# Antibody swaps against a Prevotella transglycosylase SLT domain-containing protein

The target is a transglycosylase SLT domain-containing protein from Prevotella.

Target sequence: MMLAFVSTGANAANENDDFDWSPVVDAIIHVESRGNANARNGQYVGVLQMSPTVVKAVNQILKQKGLKRRFSLADRYSVSKSREMFEIFMSYYNPNNSIEKAIRMWKGGTGYSIRATQKYFRKVMQHIDFD

Starting antibody Fv, numbered sequentially along each chain: VH: EVQLVQSGAEVKKPGASVKVSCKASGYTFTRYFMYWVRQAPGQGLEWIGEIYPAEGETNFNEKFKSRATLTVDTSTSTAYLELSSLRSEDTAVYYCARHPGGAYWGQGTLVTVSS VL: DIQMTQSPSSLSASVGDRVTITCKASQNIGDDLAWFQQKPGKAPKGLIRSATTLQSGVPSRFSGSGSGTDFTLTISSLQPEDFATYYCQQNDDLPLTFGQGTKVEIK

Structure prediction before any mutation:
Amino acid sequence: MMLAFVSTGANAANENDDFDWSPVVDAIIHVESRGNANARNGQYVGVLQMSPTVVKAVNQILKQKGLKRRFSLADRYSVSKSREMFEIFMSYYNPNNSIEKAIRMWKGGTGYSIRATQKYFRKVMQHIDFD
Amino acid sequence: EVQLVQSGAEVKKPGASVKVSCKASGYTFTRYFMYWVRQAPGQGLEWIGEIYPAEGETNFNEKFKSRATLTVDTSTSTAYLELSSLRSEDTAVYYCARHPGGAYWGQGTLVTVSS
Amino acid sequence: DIQMTQSPSSLSASVGDRVTITCKASQNIGDDLAWFQQKPGKAPKGLIRSATTLQSGVPSRFSGSGSGTDFTLTISSLQPEDFATYYCQQNDDLPLTFGQGTKVEIK
Repeated sequence: MMLAFVSTGANAANENDDFDWSPVVDAIIHVESRGNANARNGQYVGVLQMSPTVVKAVNQILKQKGLKRRFSLADRYSVSKSREMFEIFMSYYNPNNSIEKAIRMWKGGTGYSIRATQKYFRKVMQHIDFD
Repeated sequence: EVQLVQSGAEVKKPGASVKVSCKASGYTFTRYFMYWVRQAPGQGLEWIGEIYPAEGETNFNEKFKSRATLTVDTSTSTAYLELSSLRSEDTAVYYCARHPGGAYWGQGTLVTVSS
Repeated sequence: DIQMTQSPSSLSASVGDRVTITCKASQNIGDDLAWFQQKPGKAPKGLIRSATTLQSGVPSRFSGSGSGTDFTLTISSLQPEDFATYYCQQNDDLPLTFGQGTKVEIK
């Protein structure tokens, strides 16, 4: 049985949810944790070094869209759920799917400083492989 | 197939400018940094700078910053290096290279600066 | 600027030899190091990124190791097409800098 071209998930309300973030997310994972799903640095957890604030923001996005799905703080230890939360976050805060904005915003939040995120942006870009 | 095809060799006099082109094909031009690197005869490799075509953002080796300009034309997938106030020590082969990965380089453009 | 120092500057080797080239960074660069191969009259070719990751299409006899300040490129069994000059490059901080190169010659 083949179910090609069927898309389902928490991103149903975003017309840009077919954008493939995988190359960008893979590069961020490399820079943040080297792929260690159990990485912890203070409040930052998992492969993406996600803060509790990001989880709360994702859950607020889901609530605003009328969706029942919610993520727990422990879900940051799951690679697949961390990737899903990243995509939900970007679907709301980065609707034009800017690779630069995605990377800077992950480091510096929605009000990021270009100067303060310059080294991080450049470093993540060195690890992206779109091929 | 990823290809980077550079403009042909140039002979310039001291004080002139040169503009080297690098036409990209086989990939999404705006998703990768483009490096510029040069190599003087018998010498090693020297990074000049880079440009991110989607945003036009550039970073330069300070040695070249006052004389080098990096631009792109996204409609033709072409990157440009312009180097002004040329001197004899600017004689080199100039390369473009796609980054990240560094796997794909242009064939090189020899720029000769002589009086 | 981060200085990259390669050792040796040149070496002679025979087909089938194991070849080791080292690269030392003047400060900790994590794993942000690449290796390139260049043959006379040709553009450089990327071999290794992120210190250990083999570029697509590069033969498995090439490998990279190291982190921090000390890095190694190894060719497990030298082939005739491997006679070239090899460069390391750091990607940690601007300006990007290369090692001075290591020329591998046929004995």

All structures and binding effects here are model predictions, so experiments might show something different.

## Round 1: light-chain Ser50Leu

Predicted affinity following light-chain Ser50Leu turns out about the same, and the starting design remains the incumbent. In CDR-L2, serine hydrogen-bonds to target His127, whereas leucine rests against it. Nonpolar contact with the histidine ring apparently makes up for the lost bond, but offers nothing more.

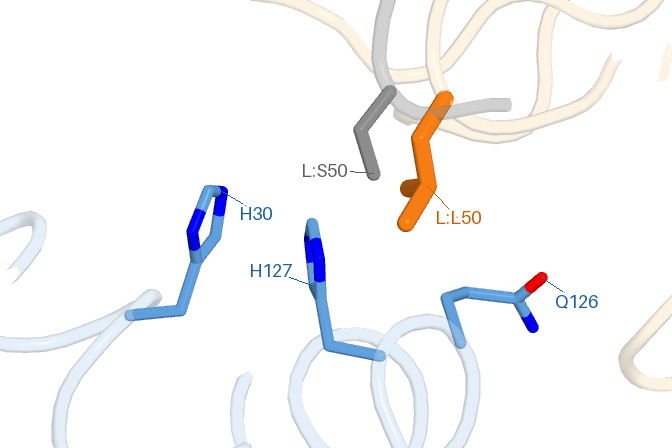
Light-chain Ser50Leu, with the old side chain gray, the new one orange, and target His30, Gln126 and His127 blue. Dashes in these pictures mark polar contacts in a single prediction; a bond that most other predictions lack is treated as absent in the text.

## Round 2: light-chain Gly30Asp/Leu96Ala

The prediction for light-chain Gly30Asp/Leu96Ala is probably a much better binder, and it becomes the incumbent. In CDR-L1, aspartate forms a salt bridge with target Lys123 where glycine had no lasting contact. In CDR-L3, alanine gives up leucine's packing against target Arg122. Light-chain Arg49 also gains a hydrogen bond to the backbone of target Ile128. The new charge pair plausibly helps, although neither swap is tested alone.

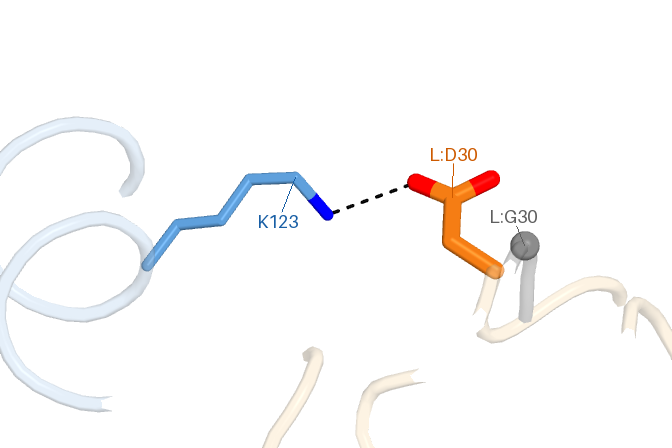
Light-chain Gly30Asp beside target Lys123.

## Round 3: heavy-chain Tyr52Ile/Glu57Thr

Heavy-chain Tyr52Ile/Glu57Thr greatly destabilizes the modelled complex and is discarded. Both positions lie in CDR-H2. Tyrosine lies against target Glu100, Phe121 and Met125, while isoleucine holds none of them. Threonine gives up glutamate's salt bridge with target Arg104 and only grazes target Gln118. Several light-chain hydrogen bonds disappear too. Losing the broad aromatic surface is a likely cost, but the swaps cannot be separated.

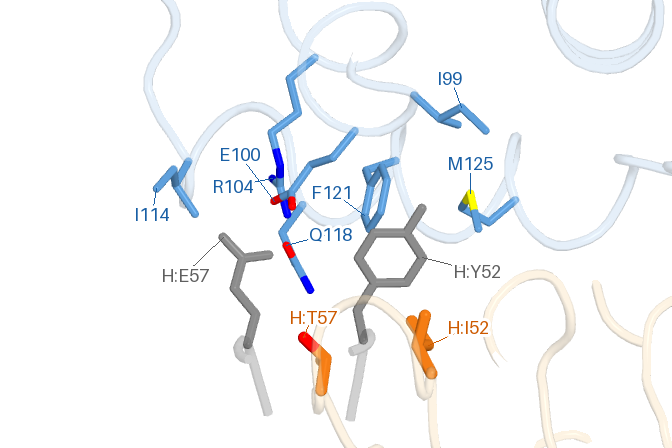
Heavy-chain Tyr52Ile/Glu57Thr near target Glu100, Arg104, Gln118, Phe121 and Met125.

## Round 4: heavy-chain Tyr52Lys/light-chain Asp31Gly

In the heavy-chain Tyr52Lys/light-chain Asp31Gly variant, predicted recognition of the target is far poorer, so the incumbent stays. Of tyrosine's partners, lysine keeps only target Met125, and heavy-chain Phe33 loses target Phe121. In CDR-L1, glycine forfeits aspartate's hydrogen bond to target His30 and its salt bridge with target Arg34. Separate patches are stripped at once, and either could account for the drop.

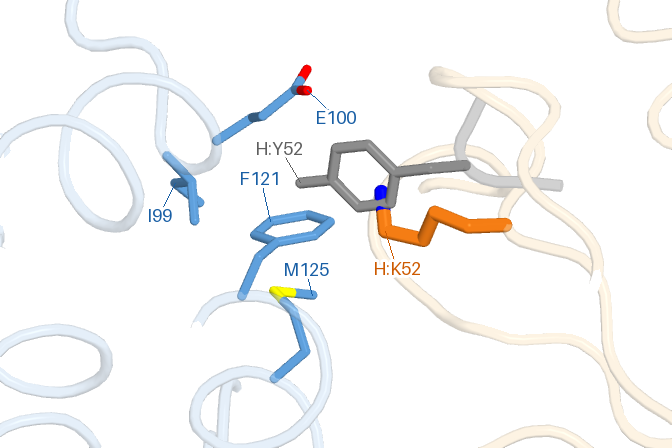
Heavy-chain Tyr52Lys with target Ile99, Glu100, Phe121 and Met125.

## Round 5: light-chain Asp32Leu/Leu94Arg

Computed affinity following light-chain Asp32Leu/Leu94Arg comes out lower, and the pair is dropped. The CDR-L1 aspartate forms a salt bridge with target Lys123 and a hydrogen bond to target His127. Leucine touches both but can supply neither interaction. In CDR-L3, the incoming arginine loses the old packing against target Arg122. Both swaps make the binder more positive, which probably suits this basic helix poorly.

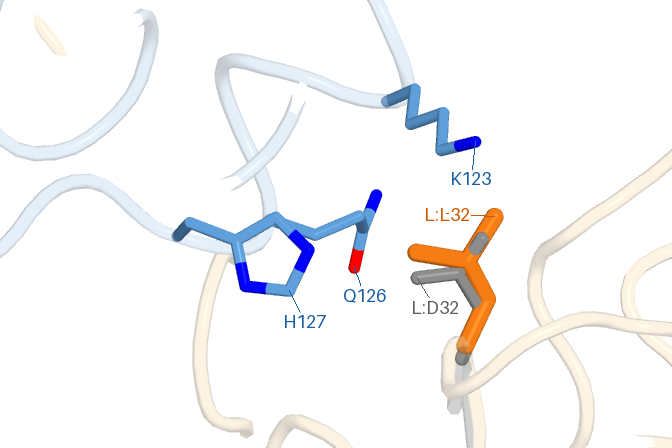
Light-chain Asp32Leu beside target Lys123, Gln126 and His127.

## Round 6: heavy-chain Glu55Ser

Heavy-chain Glu55Ser is predicted to stabilize the complex, and it joins the incumbent. The CDR-H2 glutamate presses against target Glu100, bringing like charges together. Serine is small and neutral, and hydrogen-bonds to that same residue. Turning repulsion into attraction is the likely benefit, and it seems to outweigh a lost salt bridge between light-chain Asp92 and target Lys119.

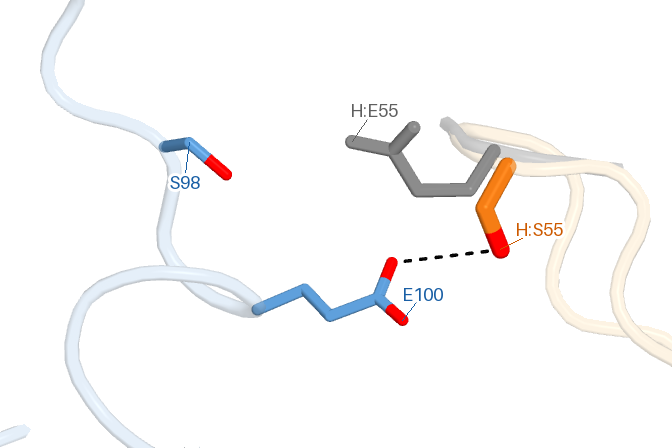
Heavy-chain Glu55Ser near target Ser98 and Glu100.

## Round 7: light-chain Asn91Tyr

With light-chain Asn91Tyr, modelled recognition of the target is poorer, and the swap is set aside. The CDR-L3 asparagine hydrogen-bonds to target Arg122 and Gln126. Tyrosine still leans on the glutamine but makes neither bond, and some heavy-chain packing is lost as well. A compact amide seems to fit here better than a bulky ring.

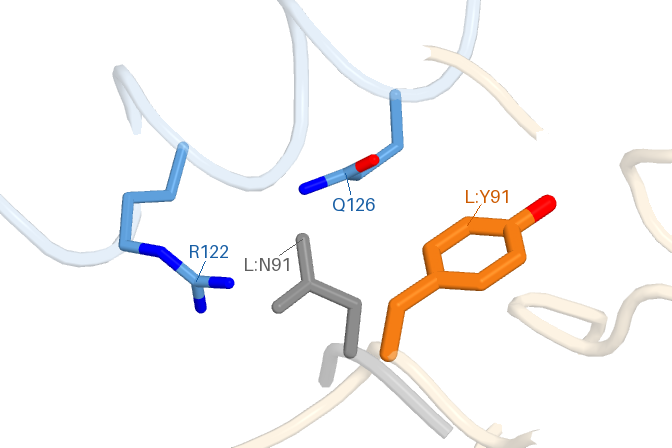
Light-chain Asn91Tyr with target Arg122 and Gln126.

## Round 8: heavy-chain Phe33Trp/light-chain Asn91Trp

Expected affinity after heavy-chain Phe33Trp/light-chain Asn91Trp is far lower, so the incumbent stands. In CDR-H1, tryptophan covers target Phe121 and Met125 as phenylalanine did. The light-chain tryptophan has a backbone hydrogen bond with target Arg122 but loses the bond to target Gln126. Heavy-chain Ser55 also loses its bond to target Glu100, suggesting that added bulk at one or both sites shifts the fit.

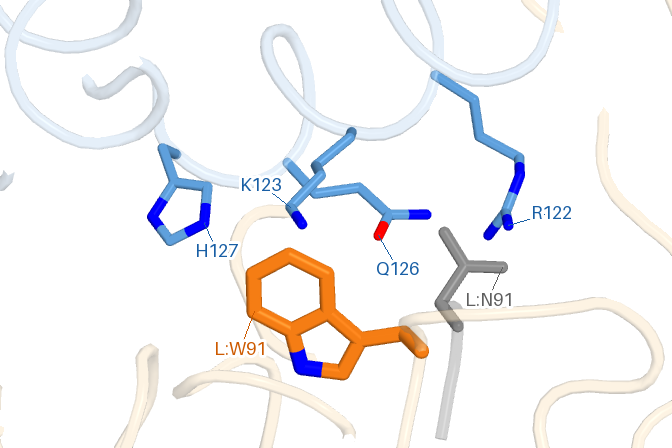
Light-chain Asn91Trp near target Arg122, Lys123, Gln126 and His127.

## Round 9: heavy-chain Tyr52Ile/light-chain Asp92Tyr

Heavy-chain Tyr52Ile/light-chain Asp92Tyr is, by prediction, probably a much worse binder and is not kept. It removes the ring that meets target Glu100, Phe121 and Met125, along with the CDR-L3 carboxylate that pairs with target Lys123. The variant cannot be placed reliably on the target, so its new contacts are unknown.

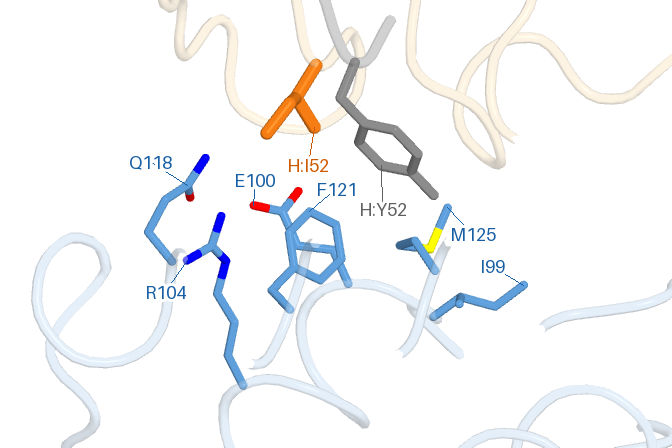
Heavy-chain Tyr52Ile with target residues including Glu100, Phe121 and Met125.

## Round 10: heavy-chain Tyr52Asp

Heavy-chain Tyr52Asp strongly destabilizes the computed complex and is rejected. Again no trustworthy bound arrangement emerges, but this time the position is tested alone. Aspartate might be repelled by target Glu100. However, variants carrying neutral isoleucine or positive lysine also fare badly, so the explanation that fits them all is loss of aromatic packing against target Phe121 and Met125.

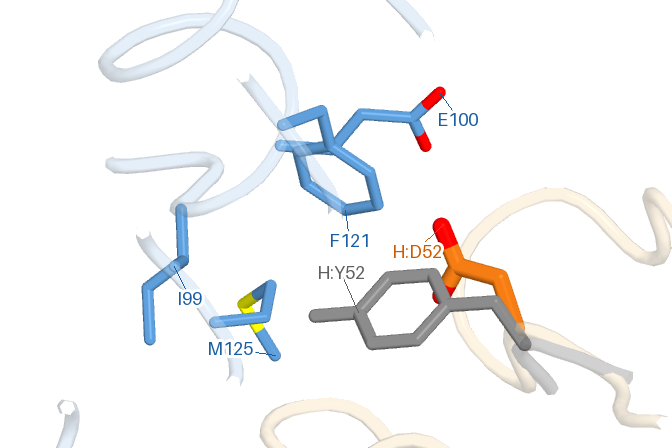
Heavy-chain Tyr52Asp with target Ile99, Glu100, Phe121 and Met125.

## Round 11: light-chain Ser50Lys

The light-chain Ser50Lys variant is predicted to recognize the target less well, so serine stays. Lysine trades the hydrogen bond to target His127 for packing, and light-chain Asp31 loses its salt bridge with target Arg34. Leucine makes the same trade harmlessly in round 1, which points to lysine's charge or reach as the likely problem.

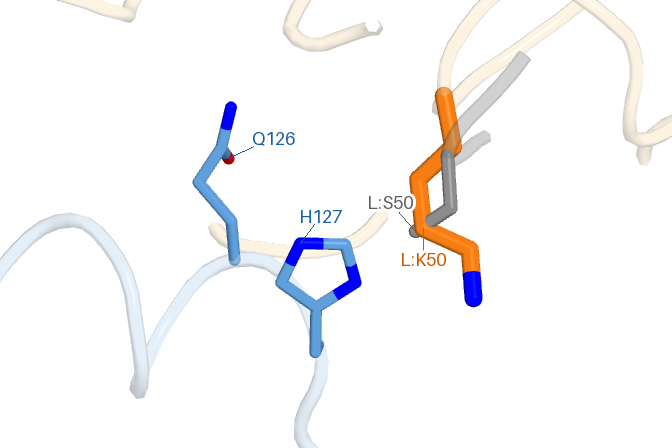
Light-chain Ser50Lys beside target Gln126 and His127.

## Round 12: heavy-chain Glu57Leu/light-chain Ile29Val

Predicted affinity following heavy-chain Glu57Leu/light-chain Ile29Val turns out higher, and both swaps enter the incumbent. By now the CDR-H2 glutamate has no salt bridge and only brushes target Glu100 and Ile114. Leucine settles against target Gln118 and Phe121, extending the nonpolar contact. The CDR-L1 position has no stable contact before or after. Leucine is thus the likelier contributor, though valine could act indirectly.

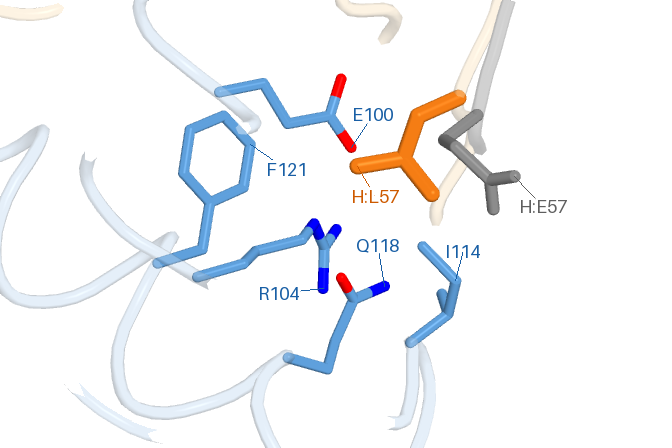
Heavy-chain Glu57Leu near target Glu100, Ile114, Gln118 and Phe121.

## Round 13: heavy-chain Tyr35Thr/His99Ala

The computed verdict on heavy-chain Tyr35Thr/His99Ala is probably a better binder, and it becomes the incumbent. The CDR-H1 tyrosine and CDR-H3 histidine only skim target Arg122 and Gln126, respectively, and their smaller replacements make no lasting contact. These local contacts do not explain the gain.

Elsewhere, heavy-chain Tyr32 gains a hydrogen bond to the backbone of target Phe130, and light-chain Asp30 pairs with target Arg34. Light-chain Arg49 exchanges its bonds to the target backbone for a salt bridge with target Asp129. Removing bulk may let the loops settle differently.

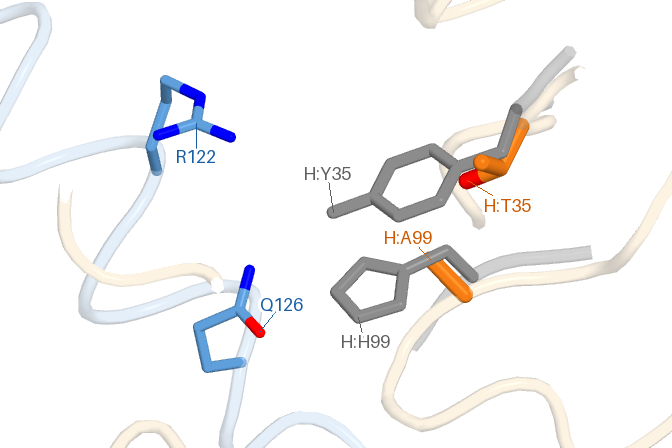
Heavy-chain Tyr35Thr/His99Ala with target Arg122 and Gln126.

## Round 14: light-chain Asn91Tyr

On the updated incumbent, light-chain Asn91Tyr destabilizes the modelled complex and is again dropped. Tyrosine now manages a backbone hydrogen bond with target Arg122, yet still touches target Gln126 without bonding to it. The salt bridge from light-chain Asp30 to target Arg34 also goes. Every aromatic tried here loses the bond to the glutamine, which suggests that it matters.

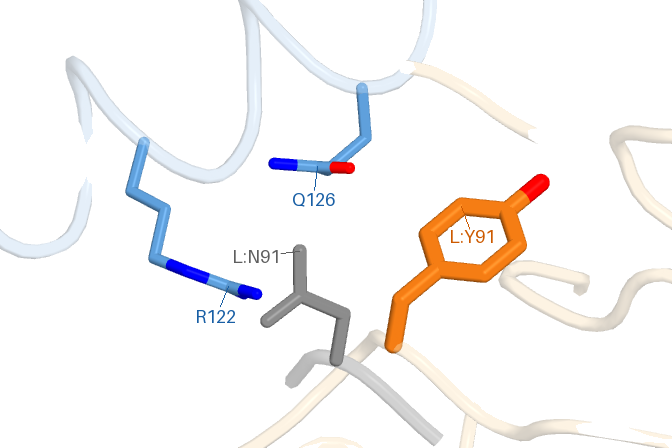
Light-chain Asn91Tyr beside target Arg122 and Gln126.

## Round 15: heavy-chain Glu50Gly/light-chain Arg49Lys

In the heavy-chain Glu50Gly/light-chain Arg49Lys variant, expected recognition is poorer, and the incumbent holds. The framework lysine preserves arginine's salt bridge with target Asp129. Glycine removes the CDR-H2 salt bridge with target Arg122, which pairs with light-chain Asp93 instead, and heavy-chain Asn59 loses its hydrogen bond to target Gln118. The missing glutamate is the more obvious suspect, though it is not isolated.

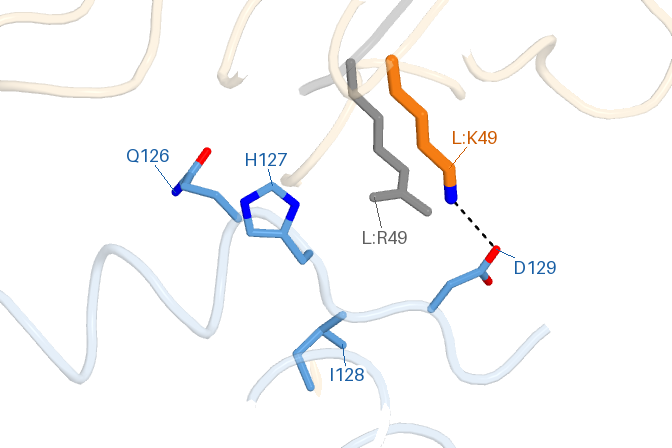
Light-chain Arg49Lys near target Gln126, His127, Ile128 and Asp129.

## Round 16: heavy-chain Leu57Val/Asn59Pro

Modelled affinity following heavy-chain Leu57Val/Asn59Pro is lower, so neither CDR-H2 swap is kept. The shorter valine loses leucine's packing against target Phe121. Proline meets target Arg122 but gives up asparagine's hydrogen bond to target Gln118, and it may also constrain the loop. Either change could be responsible.

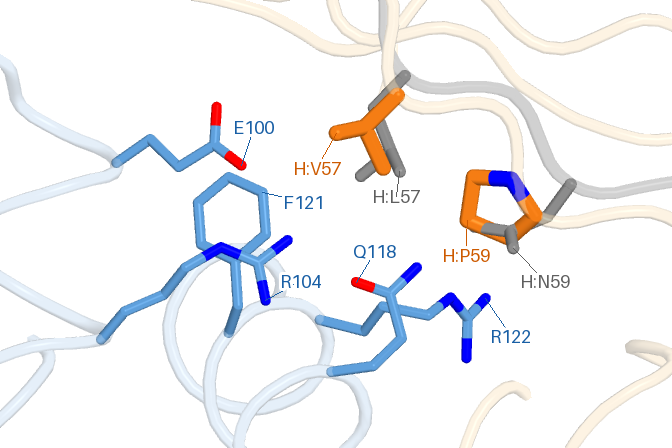
Heavy-chain Leu57Val/Asn59Pro with target residues including Gln118, Phe121 and Arg122.

## Round 17: heavy-chain Pro100Ile

The prediction for heavy-chain Pro100Ile is probably a worse binder, and proline stays. In CDR-H3, isoleucine keeps the contact with target Gln126 and adds target Met125, while light-chain Arg49 loses its salt bridge with target Asp129. The extra packing may not repay that loss, or proline's rigidity may help shape the loop.

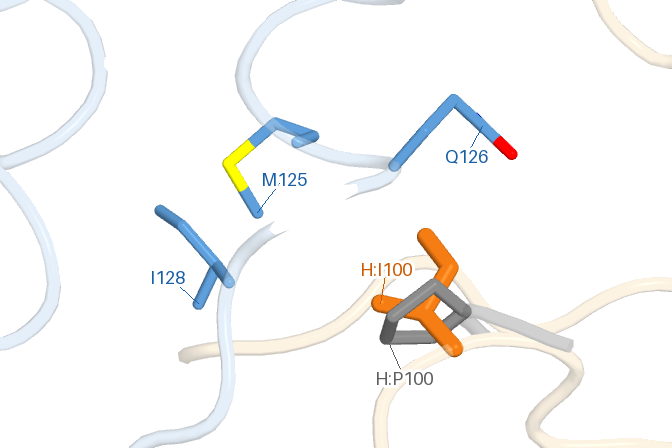
Heavy-chain Pro100Ile beside target Met125, Gln126 and Ile128.

## The resulting design

The best design is the incumbent from round 13, predicted to bind far better than the start and with a confidently modelled interface. It carries heavy-chain Tyr35Thr/Glu55Ser/Glu57Leu/His99Ala and light-chain Ile29Val/Gly30Asp/Leu96Ala.

Final sequence: VH: EVQLVQSGAEVKKPGASVKVSCKASGYTFTRYFMTWVRQAPGQGLEWIGEIYPASGLTNFNEKFKSRATLTVDTSTSTAYLELSSLRSEDTAVYYCARAPGGAYWGQGTLVTVSS VL: DIQMTQSPSSLSASVGDRVTITCKASQNVDDDLAWFQQKPGKAPKGLIRSATTLQSGVPSRFSGSGSGTDFTLTISSLQPEDFATYYCQQNDDLPATFGQGTKVEIK

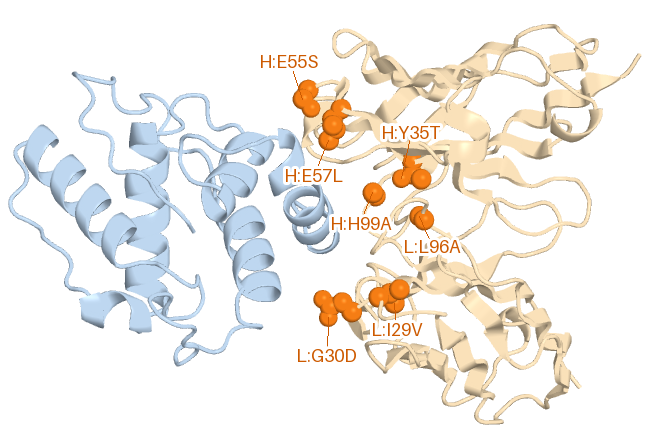
The whole final complex, with the target pale blue, the binder pale orange and side chains that differ from the start as orange spheres.

## What this target wants from a binder

The predictions favor aromatic and nonpolar cover over target Phe121 and Met125. Heavy-chain Tyr52 appears central, supported by heavy-chain Phe33 and Leu57. Beside target Glu100, they prefer a small neutral hydrogen-bonding residue, heavy-chain Ser55, to another acid.

Against the target's basic residues, they favor carboxylates: light-chain Asp30, Asp31, Asp32 and Asp92 around target Arg34, Lys119 and Lys123, and heavy-chain Glu50 at target Arg122. Compact amides supply hydrogen bonds, from light-chain Asn91 to target Arg122 and Gln126 and from heavy-chain Asn59 to target Gln118. The favored design also keeps heavy-chain Pro100, light-chain Leu94 against target Arg122 and light-chain Arg49 opposite target Asp129. Smaller residues at heavy-chain 35 and 99 help as a pair.

The predictions argue against replacing heavy-chain Tyr52, placing an aromatic ring at light-chain 91, or making the light-chain loops more positive where they face the target's basic surface.